Designing an antibody Fv against TFB5

The starting design is an antibody Fv facing TFB5, a subunit of general transcription and DNA repair factor IIH, from Eurotiomycetidae. All structures and outcomes here are computed; none comes from an assay.

Target: MPRAVRGVLIECDPSVKAIILKYDEERHDYIVEDLDDDRHLVIKESQLQNLKARLGKELDDKVMQPDESESE

Starting design: VH: QVQLQQPGAELVKPGASVKLSCKASGYTSDSYSAHWVKQRPGRGLEWIGRIGIAMGFTKYNEKFKSKATLTVDKPSSTAYMQLSSLTSEDSAVYYCARKNWRPPRAFDYWGQGTTVTVSS VL: QAVVTQESALTTSPGETVTLTCRSSTGAVTTSNDANWVQEKPDHLFTGLIGGTSNRVPGVPARFSGSLIGNKAALTITGAQTEDEAIYFCALRYDGPWVFGGGTKLTVL

Structure prediction before any mutation:
């Protein structure tokens, strides 16, 4: 059964691309296509916001910040 | 079994074009790209370019950018390379290979190659 | 642009360990070069062995391993077999383009 997958081409620093590749190894849920270069990936459109949030959290882990909304 | 099927030989005249095919069978994953490689005696292997099976994005070796055009037909799992304005320098064996951008990130399977002979 | 250099020929014997190297003209080989090793046997039979520097392709014998040694990519065959007699190519990626080395003819006597 054919399916359409919407992808968003992103450009990012090589270090950020490496992080995204690492994330994708877990469940293969982010990347539609790797352009086989240092700076580009095609990301599943449906996963873009989740990816952005995960990247943002990883960068914030270098500076401990109180999570005002978290009480879980 | 994964197989990449290429025609064995093409005899073409100078100035003409040829369209080479690479049909994949034995898998349905779209995490692969098709890569094209030229082999001439004494000249080793030259990478020509790649095309992603999922979205069709291409990258070319600058040397081949005006010579080769890569396309893919996703329903048939077939990659194509058109070589234009053929000269004797284009006589070579042309391979397709697949590469996964996920581990092992290897050129794991190769076609048997198409021998292109450009003769007057 | 970049040139990838391999030994032109190496000779080994069955049971011995042999290491093939792959050097980049632009500097040290790193994991970002995504080093690949490919075996060519007679009649244009190409088989991938290693990708991503050290990841063995499924089905490839465990005697084949990939690594970085010094400034080079390396393919090590631990306990060479007579059927390992072949030409071995490395390939390195440079921000898009791939460059193949000239190939090492391995003879197993």

Numbering is sequential along each chain. Heavy-chain CDR-H2 lies along the target's Val32–Leu35 stretch, while CDR-H3 reaches from there to the helix bearing target Asp24 and Glu25. Light-chain CDR-L3 meets the target's acidic Asp36–Asp38 loop. Each trial alters the baseline, the best design so far.

1. Q: Would heavy-chain F57Y + light-chain Y94F make a stronger or weaker candidate? A: Stronger, the prediction suggests. Tyr57 in CDR-H2 keeps phenylalanine's contacts with target Glu33, Leu35 and Val42 and also reaches Leu9, perhaps covering this largely nonpolar patch better. Light-chain position 94 makes no lasting contact either way, though its share is untested. Both swaps carry forward.

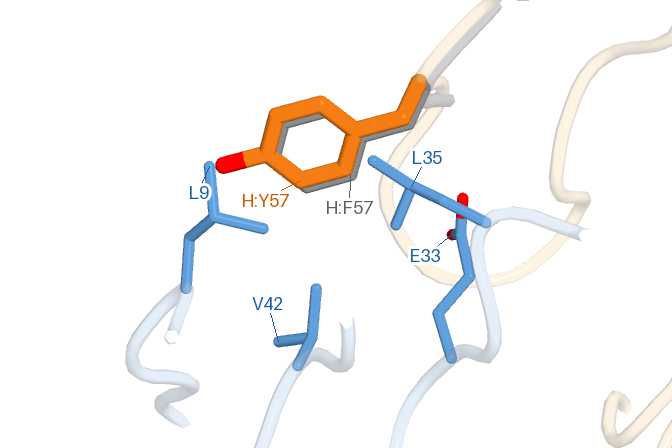
Heavy-chain F57Y with target Leu9, Glu33, Leu35 and Val42, showing the old side chain in gray, the new in orange and target residues in blue. Throughout, dashed lines are the polar contacts of just the one model drawn; the text goes by what most predictions agree on, which may be fewer bonds.

2. Q: Does heavy-chain M55V + K99R bind more tightly than the baseline? A: No, about as tightly, by prediction. The shorter Val55 gives up target Val32 and Val42 but still holds Glu33. Arg99 in CDR-H3 preserves lysine's salt bridge to target Asp36. The baseline stays.

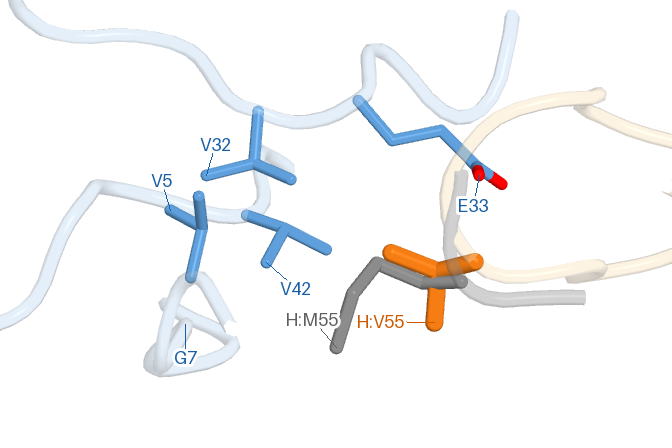
Heavy-chain M55V with target Val32, Glu33 and Val42.

3. Q: Does heavy-chain H35Y + M55D + K59N + light-chain W98H give the target a stronger partner? A: No, a weaker one is predicted. The Fv docks differently, with Tyr35 at target Glu25 and Asp55 between target Glu26 and Arg54. Asn59 lacks lysine's salt bridge to target Asp37. Adding negative charge and removing positive charge plausibly suits the original acidic site poorly.

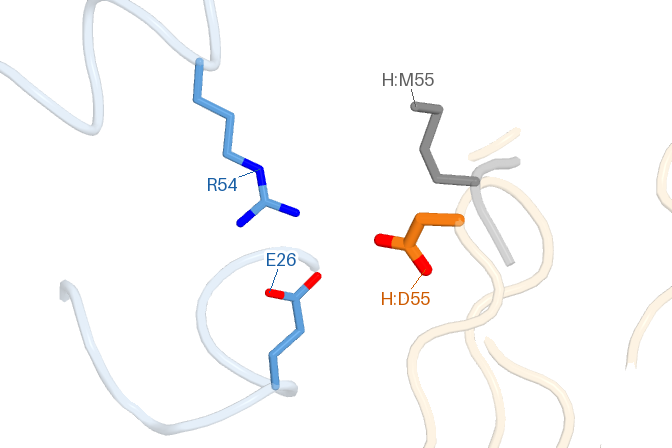
Heavy-chain M55D with target Glu26 and Arg54, the old binder overlaid on the new pose.

4. Q: What is the net effect of heavy-chain A54L + M55Y + W101F + light-chain W98L? A: A predicted loss in binding. Tyr55 and Phe101 keep most of their predecessors' packing, but Leu54 and Leu98 lose even glancing contact. Heavy-chain positions 55–57 lose their backbone hydrogen bonds to target Glu33, suggesting that the added bulk unsettles CDR-H2.

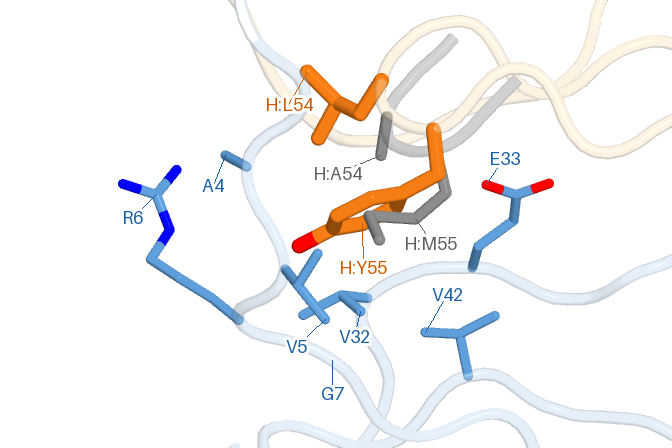
Heavy-chain M55Y + A54L with target Val32, Glu33 and Val42.

5. Q: How does heavy-chain R50F + Y57V + light-chain W98N compare with the baseline? A: It is predicted to underperform. Phe50 in CDR-H2 cannot reproduce arginine's salt bridge to target Glu33 or its hydrogen bond to the Asp34 backbone. Val57 retains only Leu35 from tyrosine's target patch. A new hydrogen bond from Asn98 to target Asp36 apparently falls short of compensating.

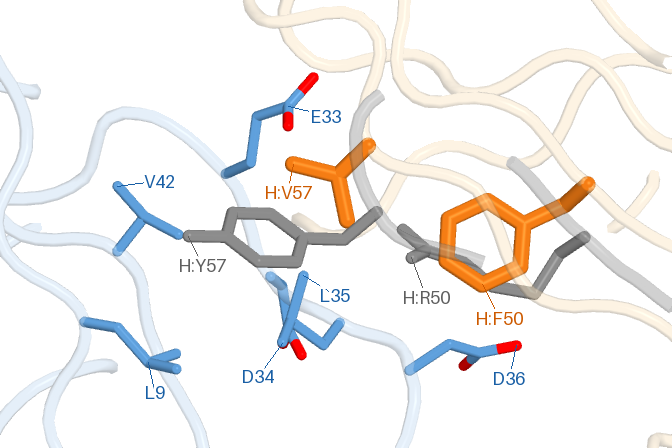
Heavy-chain R50F + Y57V with target Leu9, Glu33, Asp34, Leu35 and Val42.

6. Q: Is heavy-chain G52S + K99G + P103L + R105Y a stronger binder? A: No, it is predicted to be far weaker. Gly99 forfeits the salt bridge to target Asp36, and Leu103 loses proline's contact with Glu25. Ser52 hydrogen-bonds to target Glu33 and Tyr105 rests against Asp36, but heavy-chain Arg50 loses its polar bonds. Stripping positive charge from CDR-H3 may contribute.

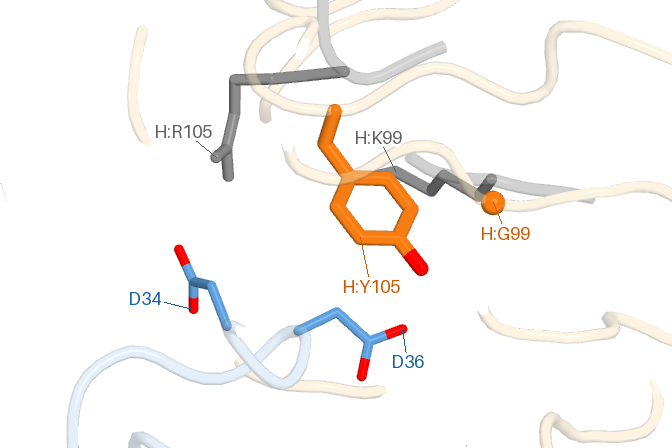
Heavy-chain R105Y + K99G with target Asp34 and Asp36, the old binder overlaid on the new pose.

7. Q: Would heavy-chain R105K + light-chain R93Q make a stronger or weaker candidate? A: Weaker, in the model. Lys105 merely grazes the target, as arginine does in this baseline. Gln93 in CDR-L3 replaces a salt bridge to target Asp38 with a neutral hydrogen bond, probably a poorer match for that loop. Heavy-chain Gly56 and Tyr57 also lose their bonds to target Glu33.

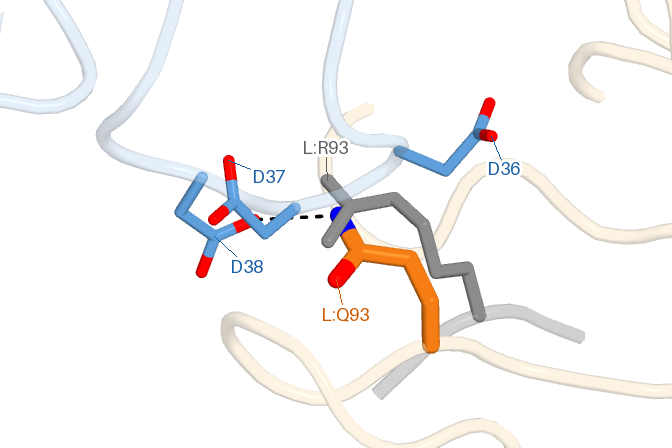
Light-chain R93Q with target Asp36, Asp37 and Asp38.

8. Q: Does heavy-chain R50Q + G52L bind more tightly? A: No, far less tightly, by prediction. The variant finds no reliable placement, so its contacts are unknown. Glutamine removes the charge that pairs with target Glu33, and leucine may crowd a spot where glycine skims that same residue.

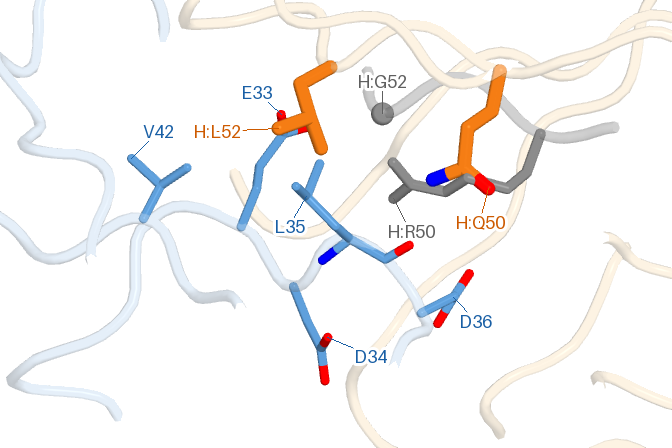
Heavy-chain R50Q + G52L with target Glu33, Asp34, Leu35 and Asp36.

9. Q: Does heavy-chain M55V + K99R + D108Q give the target a stronger partner? A: Yes, a stronger one is predicted. Val55 and Arg99 behave as in trial 2, so the difference points to D108Q in CDR-H3, although position 108 has no lasting target contact. Shedding a negative charge may help indirectly. Heavy-chain Ala54 gains a backbone hydrogen bond to target Glu33, while Arg50 loses its salt bridge there. All three swaps carry forward.

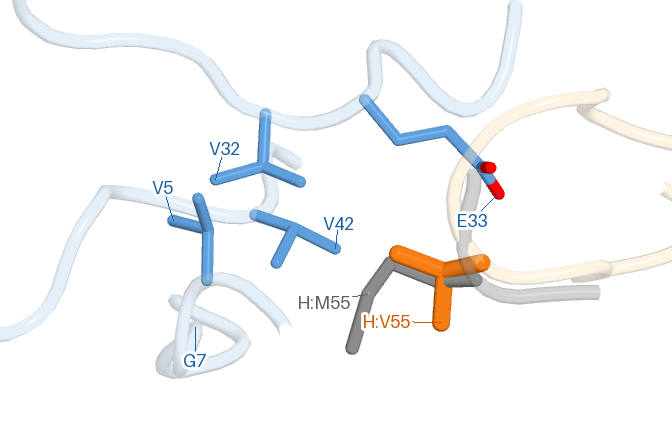
Heavy-chain M55V with target Val32, Glu33 and Val42.

10. Q: What is the net effect of heavy-chain W101F + light-chain D34R + P97D + W98L? A: A predicted gain in binding. Phe101 covers target Ile31–Asp34 as tryptophan does. Light-chain Arg34 in CDR-L1 only brushes target Leu21, and Asp97 and Leu98 make no lasting contact. Heavy-chain Arg105 gains a salt bridge to target Glu25, but no single swap can take the credit. All four carry forward.

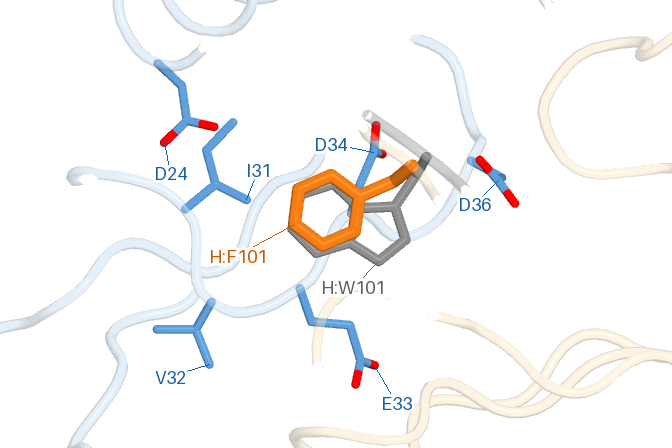
Heavy-chain W101F with target Ile31, Val32, Glu33 and Asp34.

11. Q: How does heavy-chain A54K + R99Q + F101L compare with the baseline? A: It is expected to underperform. Leu101 touches the same target residues as phenylalanine, but Lys54 loses alanine's contact with target Val32. Neutral Gln99 gives up the Asp36 salt bridge, a plausible cost even though light-chain Arg34 now pairs with that target residue.

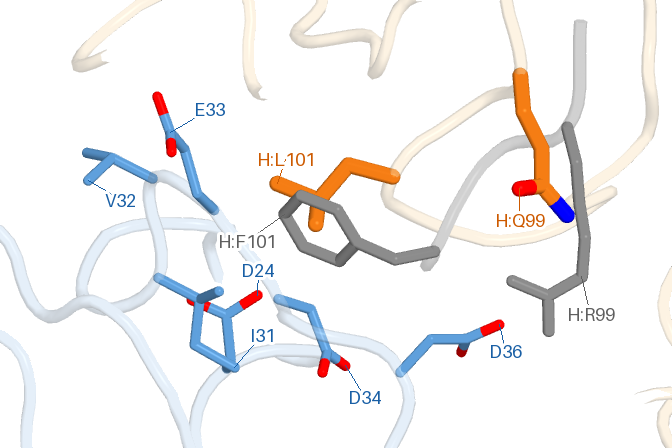
Heavy-chain F101L + R99Q with target Ile31, Val32, Glu33, Asp34 and Asp36.

12. Q: Is heavy-chain R50K + G56K + R105N a stronger binder? A: No, it is modelled as far weaker. Lys50 keeps arginine's bonds to target Asp34 and Asp36, but Asn105 loses the Glu25 salt bridge. The pose shifts, and heavy-chain positions 54–56 lose their backbone bonds to target Glu33. That turn may depend on glycine's flexibility.

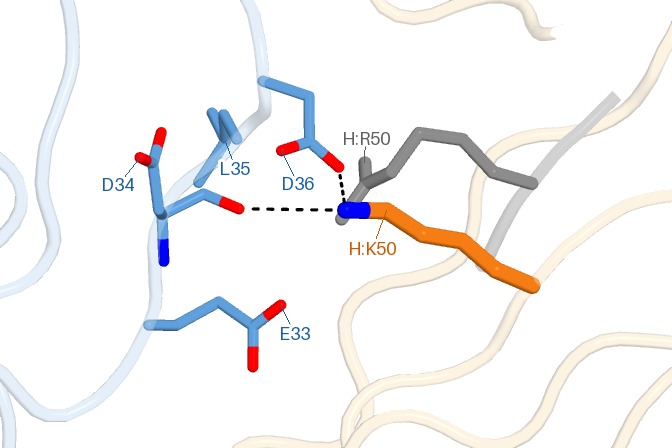
Heavy-chain R50K with target Asp34, Leu35 and Asp36.

13. Q: Would heavy-chain A54L + Y57K make a stronger or weaker candidate? A: Weaker, the prediction suggests. Leu54 preserves alanine's contacts, whereas Lys57 keeps target Leu35 but abandons Leu9, Glu33 and Val42. Even on an acidic target, this patch seems to prefer a ring to a charge.

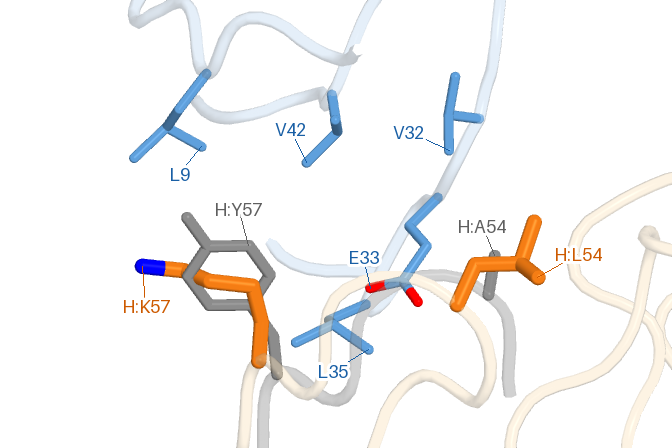
Heavy-chain Y57K + A54L with target Leu9, Val32, Glu33, Leu35 and Val42.

14. Q: Does heavy-chain R50H + light-chain R93K bind more tightly? A: No, less tightly, by prediction. His50 still touches target Leu35 but loses the bonds to Asp34 and Asp36. Lys93 stays positive yet loses the salt bridge to target Asp38 and the hydrogen bonds to that loop's backbone. Arginine's reach and forked hydrogen-bonding tip probably matter alongside its charge.

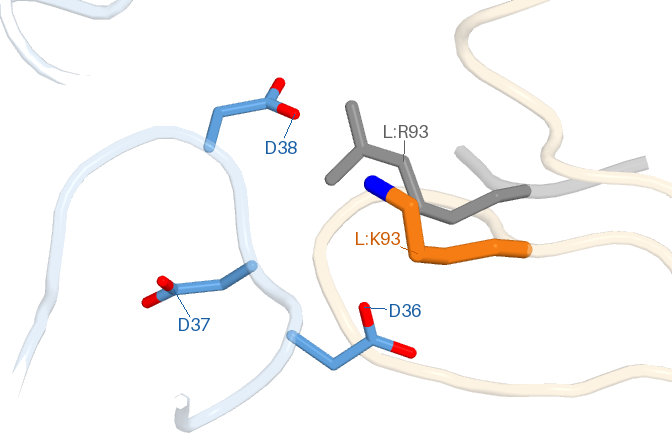
Light-chain R93K with target Asp36, Asp37 and Asp38.

15. Q: Does heavy-chain S33N + G56K + F101I + light-chain G96K give the target a stronger partner? A: No, a far weaker one is predicted. Asn33 hydrogen-bonds to target Glu33, but the pose shifts and Ile101 retains only Val32. Lys56 and Lys96 lose the glycines' backbone bonds to target Glu33 and Asp36, respectively, perhaps because these turns have little room for side chains.

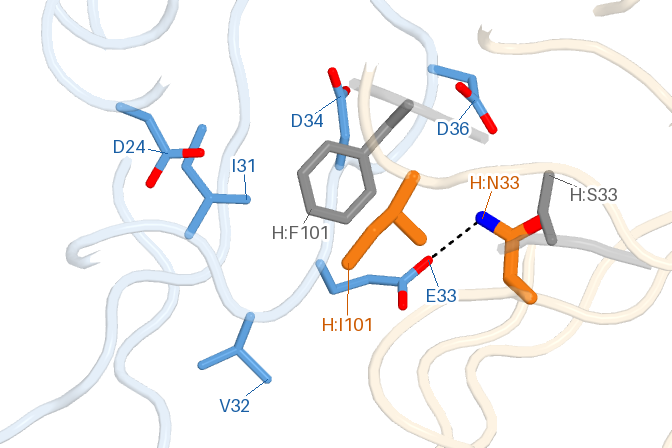
Heavy-chain F101I + S33N with target Ile31, Val32, Glu33, Asp34 and Asp36.

16. Q: What is the net effect of heavy-chain R50Y + light-chain G96P? A: A large predicted loss in binding. Tyr50 hydrogen-bonds to the target's Leu35 backbone but gives up the Asp36 salt bridge. Pro96 loses glycine's backbone bond to that same aspartate, possibly because proline is rigid and has no amide hydrogen.

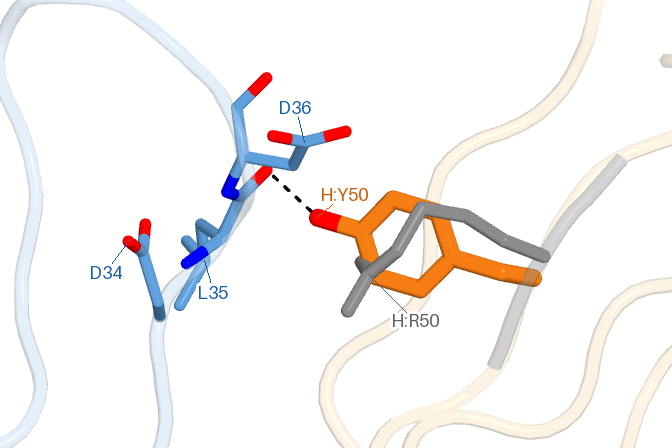
Heavy-chain R50Y with target Asp34, Leu35 and Asp36.

17. Q: How does heavy-chain R50V + G56Y + P103K + light-chain D95R compare with the baseline? A: It is predicted to underperform by a wide margin. Replacing Asp95 removes a like charge beside target Asp37 and Asp38, but the other swaps alter residues that hold target Asp36, Glu33 and Glu25. No trustworthy pose emerges, so contacts cannot apportion the loss.

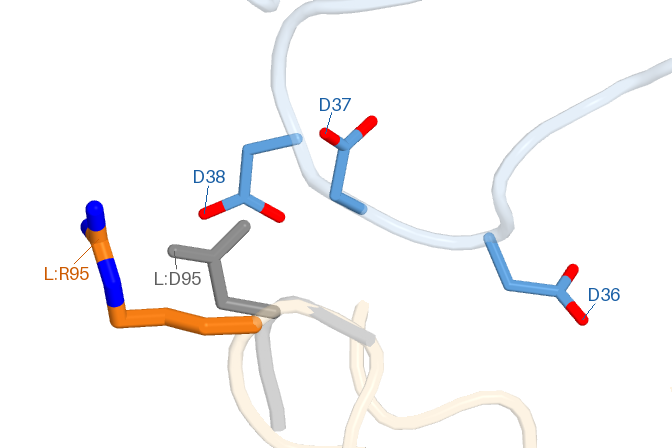
Light-chain D95R with target Asp36, Asp37 and Asp38, the variant overlaid on the earlier design's pose.

18. Q: Is heavy-chain S33T + R50F + Y57W + light-chain R93S a stronger binder? A: No, it is modelled as far weaker. Thr33 gains a hydrogen bond to target Asp36, but Phe50 and Ser93 surrender the salt bridges to Asp36 and Asp38, likely a poor trade. Trp57 keeps target Leu9 and Leu35 while losing Glu33 and Val42.

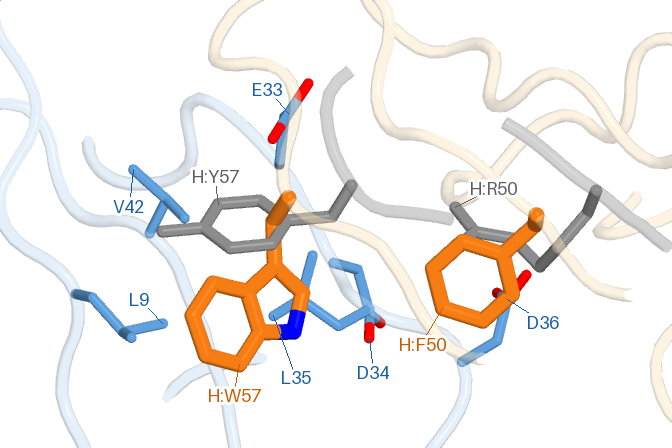
Heavy-chain Y57W + R50F with target Leu9, Glu33, Leu35, Asp36 and Val42.

The best design comes from trial 10 and includes the swaps of trials 1 and 9. It is predicted to bind far better than the start, with moderate confidence in its interface.

Final design: VH: QVQLQQPGAELVKPGASVKLSCKASGYTSDSYSAHWVKQRPGRGLEWIGRIGIAVGYTKYNEKFKSKATLTVDKPSSTAYMQLSSLTSEDSAVYYCARRNFRPPRAFQYWGQGTTVTVSS VL: QAVVTQESALTTSPGETVTLTCRSSTGAVTTSNRANWVQEKPDHLFTGLIGGTSNRVPGVPARFSGSLIGNKAALTITGAQTEDEAIYFCALRFDGDLVFGGGTKLTVL

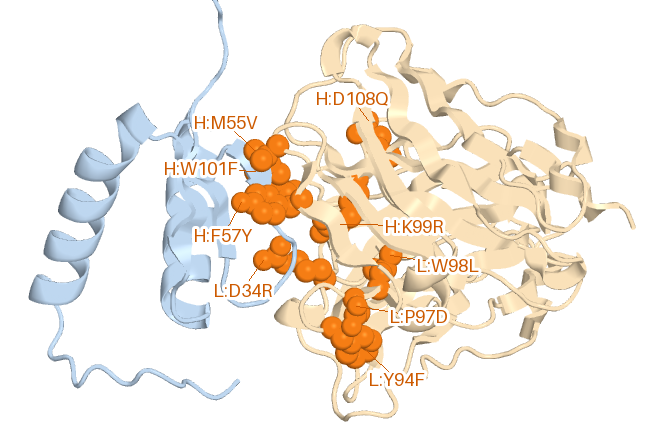
The final complex, with the target in pale blue, the binder in pale orange and side chains changed from the start as orange spheres.

What does this target want? Since swaps come in groups, preferences at single positions are inferences. The predictions favor arginines facing its acids: heavy-chain Arg50 and Arg99 at Asp36, heavy-chain Arg102 and Arg105 at Asp24 and Glu25, and light-chain Arg93 at Asp38. They favor heavy-chain Tyr57 over the target's Leu9, Leu35 and Val42, and an aromatic ring at heavy-chain 101 along target Ile31–Asp34. Compact heavy-chain Ala54, Val55 and Gly56 present their backbone to target Glu33, as light-chain Gly96 does to Asp36.

The predictions argue against replacing those glycines, heavy-chain Arg50 or light-chain Arg93, and against making heavy-chain 99 neutral. Removing negative charge near the site may help, but added lysines appear to be no substitute for close packing and backbone hydrogen bonds.